The starting design is a nanobody (VHH) set against a CarD-like/TRCF RNAP-interacting domain-containing protein from Actinomycetes. Residues are numbered sequentially along each chain, without an antibody scheme. Structures are modelled, and every effect on binding reported here comes from a computed assessment of the interface rather than an experiment.

Target sequence: MTTPAPARRRHLATSPFPPKPDVVITQFAVGDKVCHDSYGVGRVTGVEAHAVTVDFSSRTVRVVSPFSKMEHL

Starting design: QVQLQESGGGLVQPGGSLRLSCAASGFTFIFYSYRWYRQAPGEEREFVAFINRDGDVTNYADSVKGRFTISRDNGKNTLYLQMNSLKPEDTAVYFCVARFLNGPSSWGQGTQVTVSS

In silico complex, binder last:
């Protein structure tokens, strides 16, 4: 492996059953344009492990995962 | 089932205007936020406009700001896109898109808009 691995989830090594598929969570990055069902179009200005900060023009909102109300543009 | 039917597309000269309609059925119109997208031949779909459930937030792609207006008539269960000052680069199939909280988006079949001299 010659490149850094992207963020990934770990499986429990001793689990007696196959890991459940993770819920697909859209990865957001600083600079991404997004559309929120209530707040409209914005731009991601910060990313945390479980939240993103988005500038929706006149206000900035911290949107906590899961991001079911928000999509990439 | 959510059903969306676009209409109002057609051929128009540069500088002209069209109003697209999107008739919604099979669901409670007022619970959804709406978008218009477009797709030109050989290109990916492009966001055009957004309106939230309450109608108090609207947004537009930079390429259409000042020329296009999204609106909704909750009494007629209809979404509109007023397109003014049309340019050849506005030529595309236009789709209305409904999005309910926690649900996937529903797409119409599209209506063709052609702007040519």

The binder's Arg35 (CDR1) and Arg99 (CDR3) each form salt bridges with the target's Asp37 and Glu71. In CDR2, Phe50 rests against target Cys35, Asp37 and Gly40, while Asn52 and Asn59 hydrogen-bond to the backbones of Ser38 and Val41, respectively. Framework Phe47 covers target Val41 and Leu73, and CDR3 reaches Ser68 and Lys69. Below, edited positions belong to the binder and their contact partners to the target. Each candidate is built from and compared with the reference, the best design so far.

The first candidate is Ile30Ser/Asn102Gly. Ile30 in CDR1 has no lasting contact, while Asn102 in CDR3 hydrogen-bonds to Ser68. The candidate is expected to be a stronger binder and becomes the reference. Ser30 remains off the interface, but Gly102 bonds to Asp37 through its backbone, and the binder's Leu101 now lies against Asp37. Glycine's flexibility may let the loop settle closer, though the edits are not tested separately.

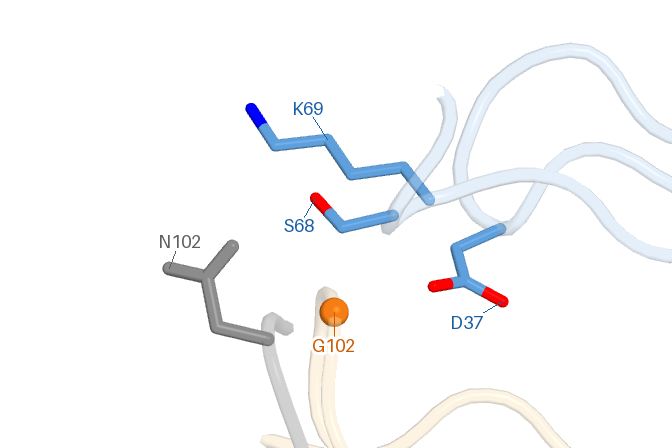
Asn102Gly near target Asp37, Ser68 and Lys69, with the old side chain gray, the new one orange and target residues blue. In every panel, a dashed line is a polar contact in that particular model; the text counts only contacts that most of the models share.

Next comes Phe100Asn/Gly102Ser/Ser105Pro, all in CDR3. Phe100 grazes Asp37, Gly102 makes its backbone bond there, and Ser105 brushes Glu71. A weaker binder is expected, so the reference stays. Asn100 still grazes Asp37, but Ser102 and Pro105 have no steady partner, and the binder's Arg99 loses its packing against Asp37. Serine and proline both restrict the backbone more than the residues they replace, which may shift the loop.

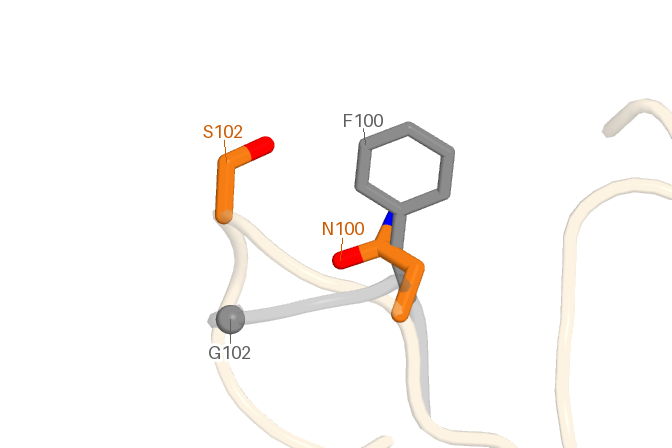
Gly102Ser and Phe100Asn, with the old binder laid onto the new pose and no target residue near enough to draw.

Asp56Ser/Phe100Tyr/Leu101Pro changes a CDR2 aspartate with no steady contact, the phenylalanine at the edge of Asp37, and the leucine lying against it. This one is expected to be a stronger binder, and all three edits carry forward. Ser56 finds no partner, Tyr100 only skims Asp37, and Pro101 lightly touches Asp37 and Lys69. The contacts do not explain the gain. Proline may steady the loop, or losing a negative charge may suit an acidic site.

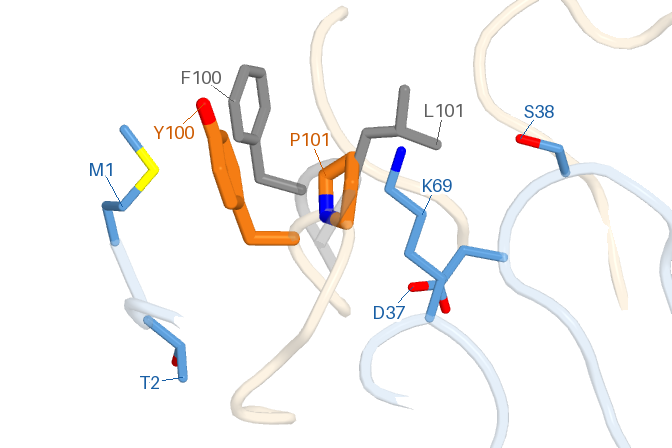
Leu101Pro and Phe100Tyr with target Met1, Thr2, Asp37, Ser38 and Lys69.

In Asn52His/Pro101Lys, the asparagine being replaced sits against Ser38 and bonds to its backbone, and the proline skims Asp37 and Lys69. The candidate is expected to be a far weaker binder. It has no reliable placement, so new contacts cannot be read. Histidine may miss the amide's hydrogen-bond geometry, and lysine would bring positive charge near Lys69.

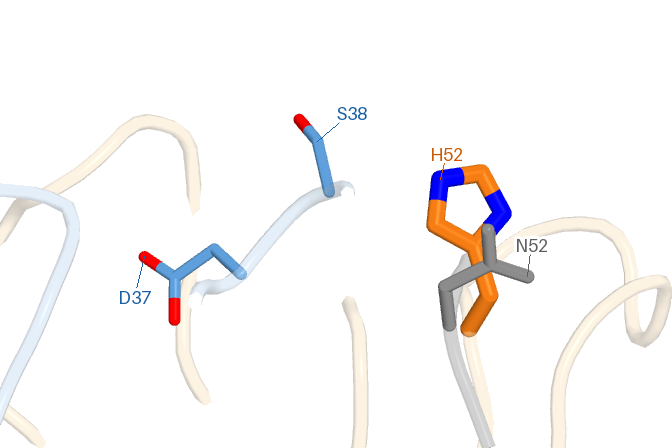
Asn52His beside target Asp37 and Ser38.

Tyr100Trp/Gly103Asp/Ser105Ile alters peripheral CDR3 residues: Tyr100 brushes Asp37, Gly103 brushes Asp37 and Ser68, and Ser105 brushes Glu71. The prediction is a much weaker binder. Trp100 and Ile105 keep the faint contacts, while Asp103 has none. The binder's Gly102 switches its backbone bond from Asp37 to Ser68, and its Arg35 gains packing against Cys35 and Glu71 but loses the salt bridge to Asp37. That lost charge pair is a plausible cost, perhaps compounded by the added acid.

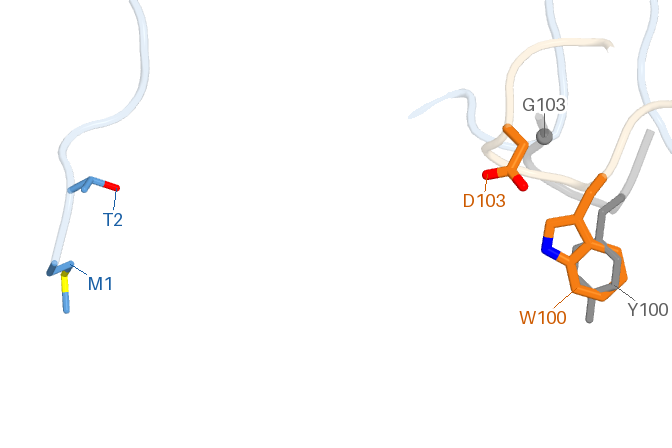
Gly103Asp and Tyr100Trp with target Met1 and Thr2.

Ser33Thr/Phe50Leu/Ser105Asp involves the CDR1 serine at the edge of Asp37, the ring covering Cys35, Asp37 and Gly40, and the serine near Glu71. Here a far weaker binder is expected, with no dependable pose. Leucine lacks the flat face that probably suits the exposed backbone at Gly40, and Asp105 could repel Glu71.

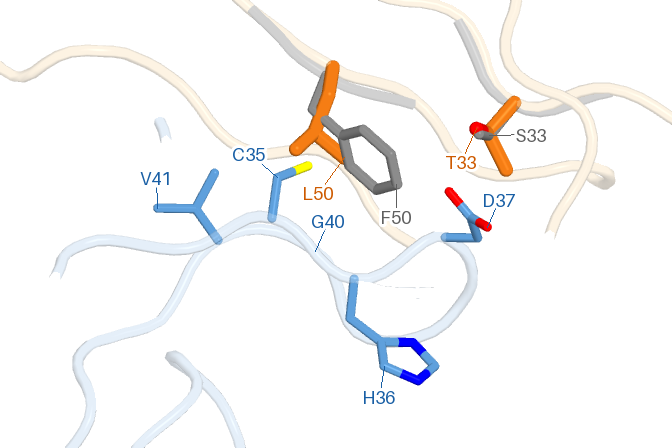
Phe50Leu and Ser33Thr laid onto the earlier pose, with target Cys35, His36, Asp37, Gly40 and Val41.

Phe50Tyr/Pro101Lys adds a hydroxyl to that same ring and replaces the proline bordering Asp37 and Lys69. The pair is expected to make a much weaker binder, and its placement is uncertain. The hydroxyl may be hard to bury, but Pro101Lys also appeared in an earlier losing candidate and could be responsible.

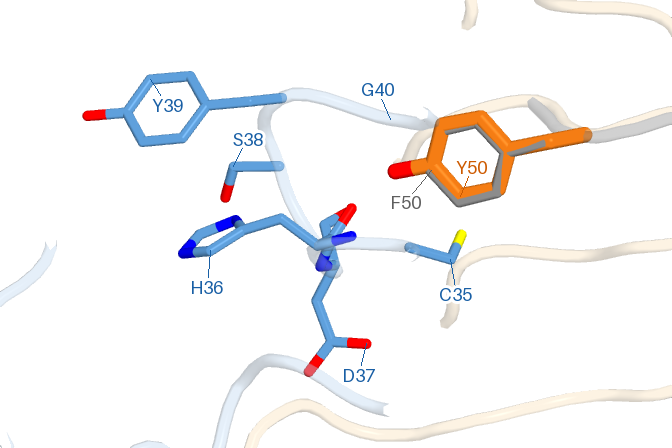
Phe50Tyr laid onto the earlier pose, with target Cys35 through Gly40.

The next candidate is Asn59Lys/Arg99Trp/Pro104Asn. Asn59 lies along Gly40 and Val41 and bonds to the Val41 backbone. Arg99 pairs with Asp37 and Glu71 and bonds to the Ser68 backbone, while Pro104 has no regular partner. Expected to be a far weaker binder, the candidate yields no trustworthy complex. Tryptophan cannot form salt bridges and lysine lacks asparagine's amide, so both edits probably remove anchors.

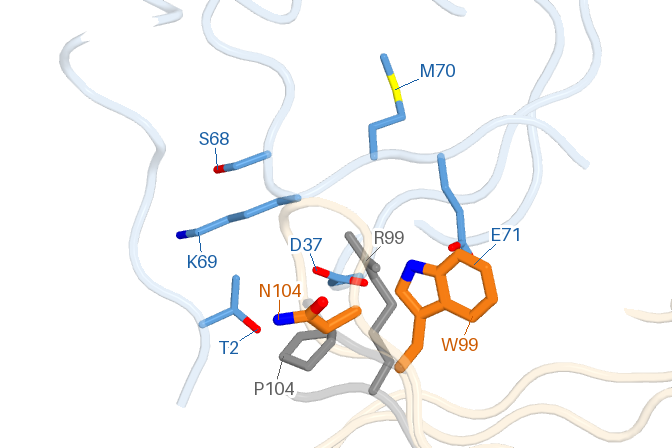
Arg99Trp and Pro104Asn laid onto the earlier pose, with target Thr2, Asp37 and Ser68 through Glu71.

Tyr100Glu/Pro101Leu/Gly102Asn rewrites the stretch where tyrosine grazes Asp37, proline grazes Asp37 and Lys69, and glycine bonds to Asp37. A much weaker binder is the expectation. Leu101 rests on Lys69 and the binder's Ser33 gains packing against Asp37, but Asn102 only brushes Ser68. Glu100 stays at the edge of Asp37, where like charges may repel, and restoring the starting residues at 101 and 102 may undo a favorable loop shape.

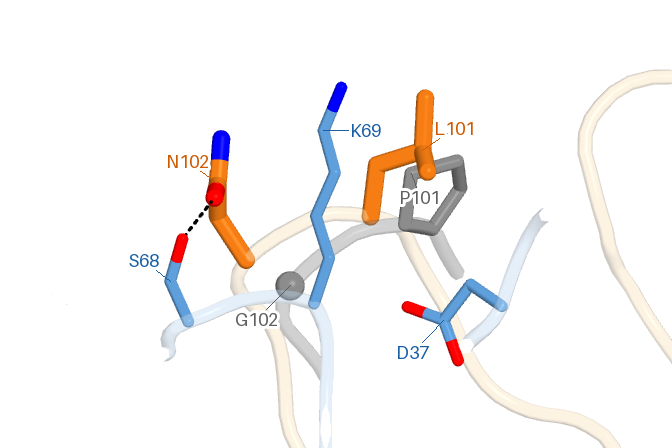
Gly102Asn and Pro101Leu with target Asp37, Ser68 and Lys69.

With Ser33Tyr/Val57Tyr/Arg99Asn, the outgoing residues are the serine beside Asp37, a CDR2 valine skimming Ser38, Tyr39 and Gly40, and the arginine bridging Asp37 and Glu71. This is expected to be a far weaker binder, and no pose is convincing. Short, neutral asparagine probably leaves the acids poorly compensated, while the tyrosines may crowd the target loop.

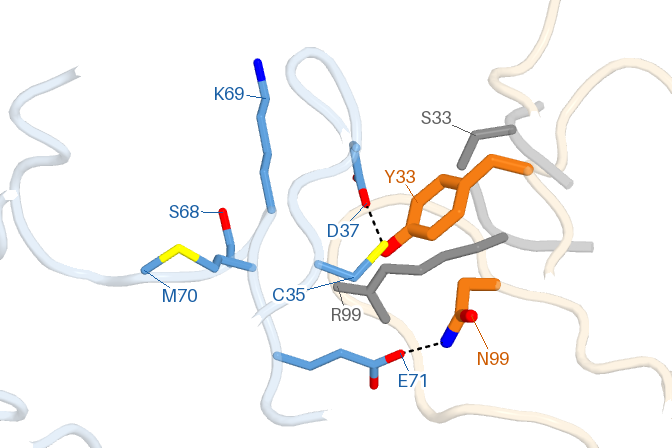
Arg99Asn and Ser33Tyr with target Cys35, Asp37 and Ser68 through Glu71.

Tyr34Met/Arg53Ser/Gly103Arg changes Tyr34 in CDR1 and Arg53 in CDR2, neither in steady contact, and the glycine that brushes Asp37 and Ser68. The result is expected to be a stronger binder and takes over as the reference. None of the new residues holds a contact itself. However, the binder's Ser33 now hydrogen-bonds to Asp37 and sits against it, Pro101 settles onto Lys69, and Gly102 trades its bond with Asp37 for one with the Ser68 backbone. The benefit seems indirect, perhaps through repositioned loops, and no single edit can be credited.

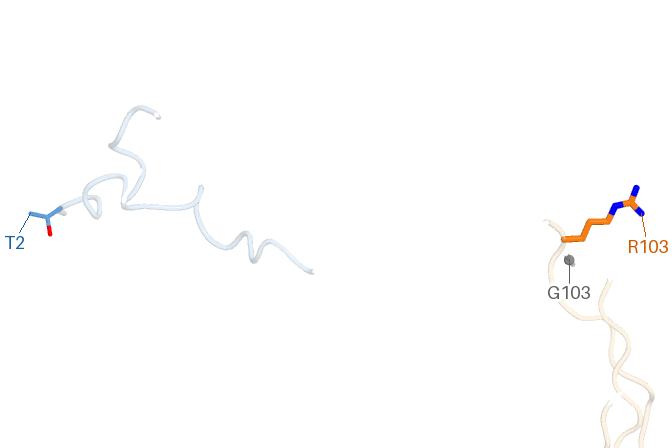
Gly103Arg with target Thr2.

Ser33Trp/Pro101Tyr puts aromatic rings in place of the serine bonded to Asp37 and the proline against Lys69. The outlook is a much weaker binder, without a credible pose. Tryptophan removes the serine hydroxyl and probably overfills the space beside Asp37, while tyrosine gives up proline's backbone constraint.

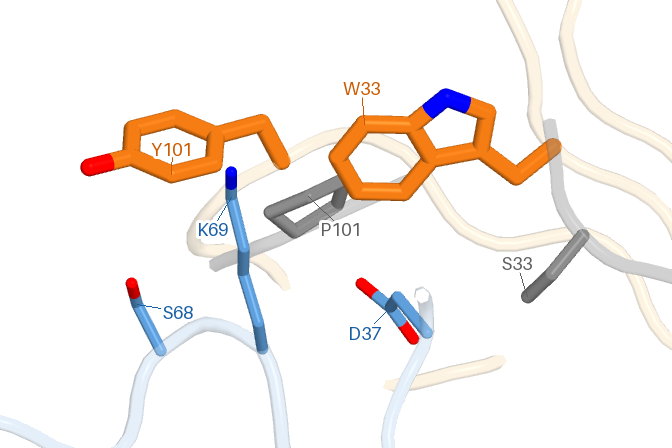
Pro101Tyr and Ser33Trp with target Asp37, Ser68 and Lys69.

Arg35Phe/Asn59Met replaces the CDR1 partner of Asp37 and Glu71 along with the asparagine bonded to the Val41 backbone. A far weaker binder is again expected, and the model cannot place it reliably. Both new side chains are hydrophobic, which would likely leave charged and polar target groups covered but unpaired.

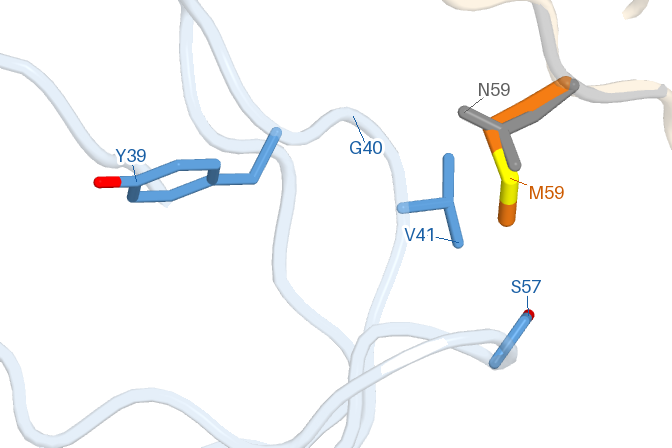
Asn59Met laid onto the earlier pose, with target Tyr39, Gly40, Val41 and Ser57.

In Ser53Glu/Arg99Lys, the serine has no steady contact, whereas the arginine engages Asp37, Glu71 and the Ser68 backbone. The candidate is expected to be a much weaker binder, with an unresolved pose. Lysine keeps the charge but lacks the broad guanidinium group that can reach several acceptors at once. Shape may therefore matter at 99, although the added acid at 53 clouds that inference.

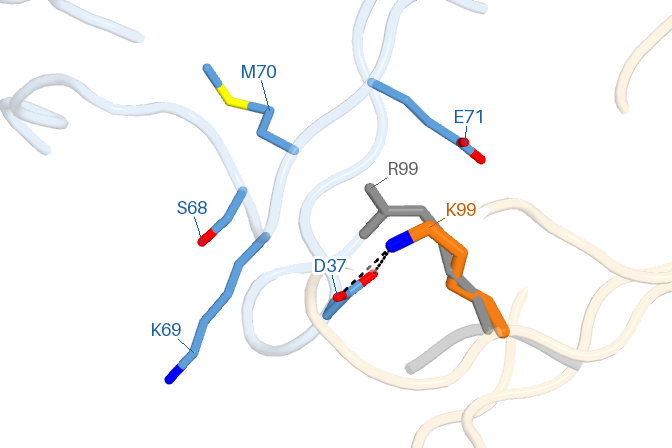
Arg99Lys with target Asp37 and Ser68 through Glu71.

Asn52Tyr/Val57Glu/Gly102Tyr changes the asparagine bonded to Ser38, the valine skimming Ser38 through Gly40, and the glycine bonded to Ser68. These edits are expected to give a far weaker binder, and no firm placement emerges. Positions 52 and 102 both approach target backbone, where large rings may not fit.

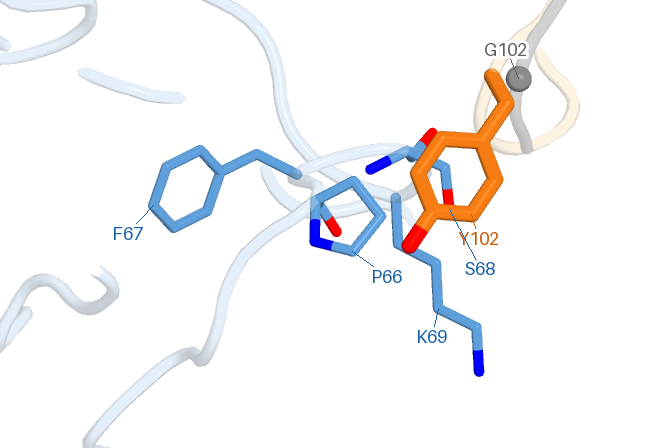
Gly102Tyr laid onto the earlier pose, with target Pro66, Phe67, Ser68 and Lys69.

Phe50Ile/Asn52Tyr/Ser105Gly replaces the ring over Cys35, Asp37 and Gly40, the amide at Ser38, and the serine near Glu71. Once more the expectation is a much weaker binder whose pose is in doubt. Branched isoleucine and bulky tyrosine together probably spoil the fit of CDR2 around the target loop.

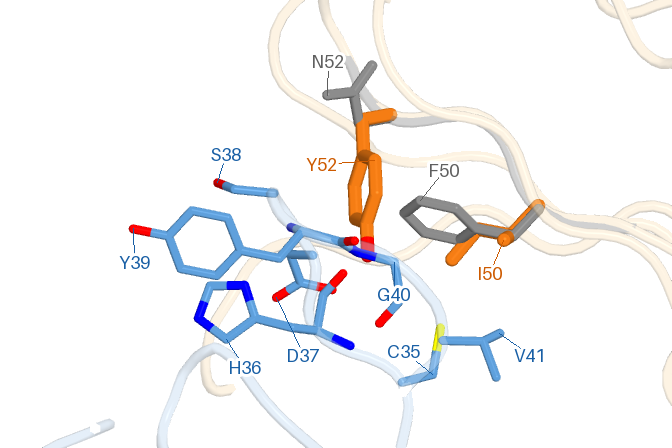
Asn52Tyr and Phe50Ile laid onto the earlier pose, with target Cys35 through Val41.

Ser33Thr/Tyr100Phe/Arg103Glu alters the serine bonded to Asp37, the tyrosine grazing it, and an arginine without a steady partner. The candidate is expected to be a far weaker binder and has no secure pose. Phe100 was compatible with earlier references, so likelier causes are threonine's extra methyl beside Asp37 or the charge reversal at 103.

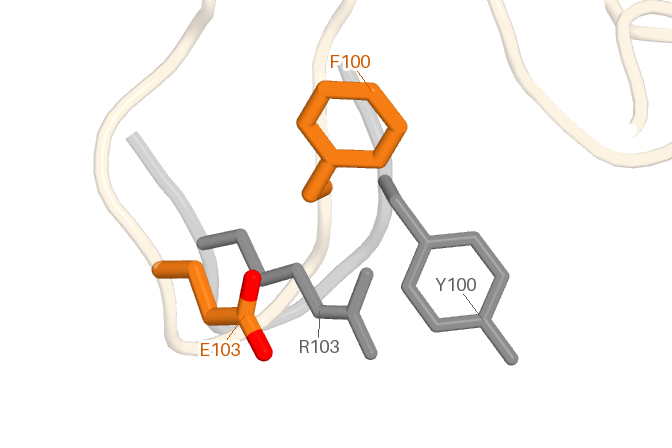
Arg103Glu and Tyr100Phe, with no target residue near enough to draw.

The best design overall is the reference established by Tyr34Met/Arg53Ser/Gly103Arg, which also carries Ile30Ser/Asn102Gly and Asp56Ser/Phe100Tyr/Leu101Pro. It is expected to be a far stronger binder than the starting design, and its interface is modelled with confidence.

Final design: QVQLQESGGGLVQPGGSLRLSCAASGFTFSFYSMRWYRQAPGEEREFVAFINSDGSVTNYADSVKGRFTISRDNGKNTLYLQMNSLKPEDTAVYFCVARYPGRPSSWGQGTQVTVSS

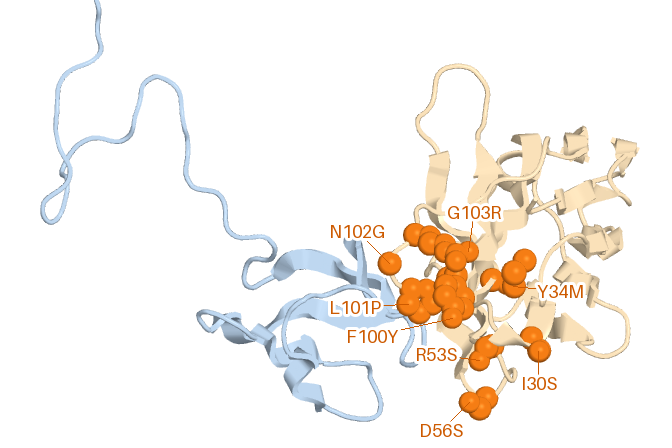
The whole final complex, with the target pale blue, the binder pale orange and side chains that differ from the start as orange spheres.

For this target, the predictions favor arginines at binder positions 35 and 99 to pair with Asp37 and Glu71, and a small serine at 33 to hydrogen-bond with Asp37. They favor phenylalanine at 50 over Cys35, Asp37 and Gly40, and asparagines at 52 and 59 for the backbones of Ser38 and Val41. Phe47, never edited, supplies hydrophobic cover for Val41 and Leu73. In CDR3, the preferred arrangement has Pro101 against Lys69 and Gly102 close to the Ser68 backbone.

The predictions disfavor replacing the arginine, phenylalanine and asparagine anchors, adding bulk at 33, 52 or 102, and introducing acidic residues, which accompanied a large predicted loss every time. Because edits always came in groups, these preferences are inferences. The predicted gains all came from keeping the anchors and adjusting the loop residues around them.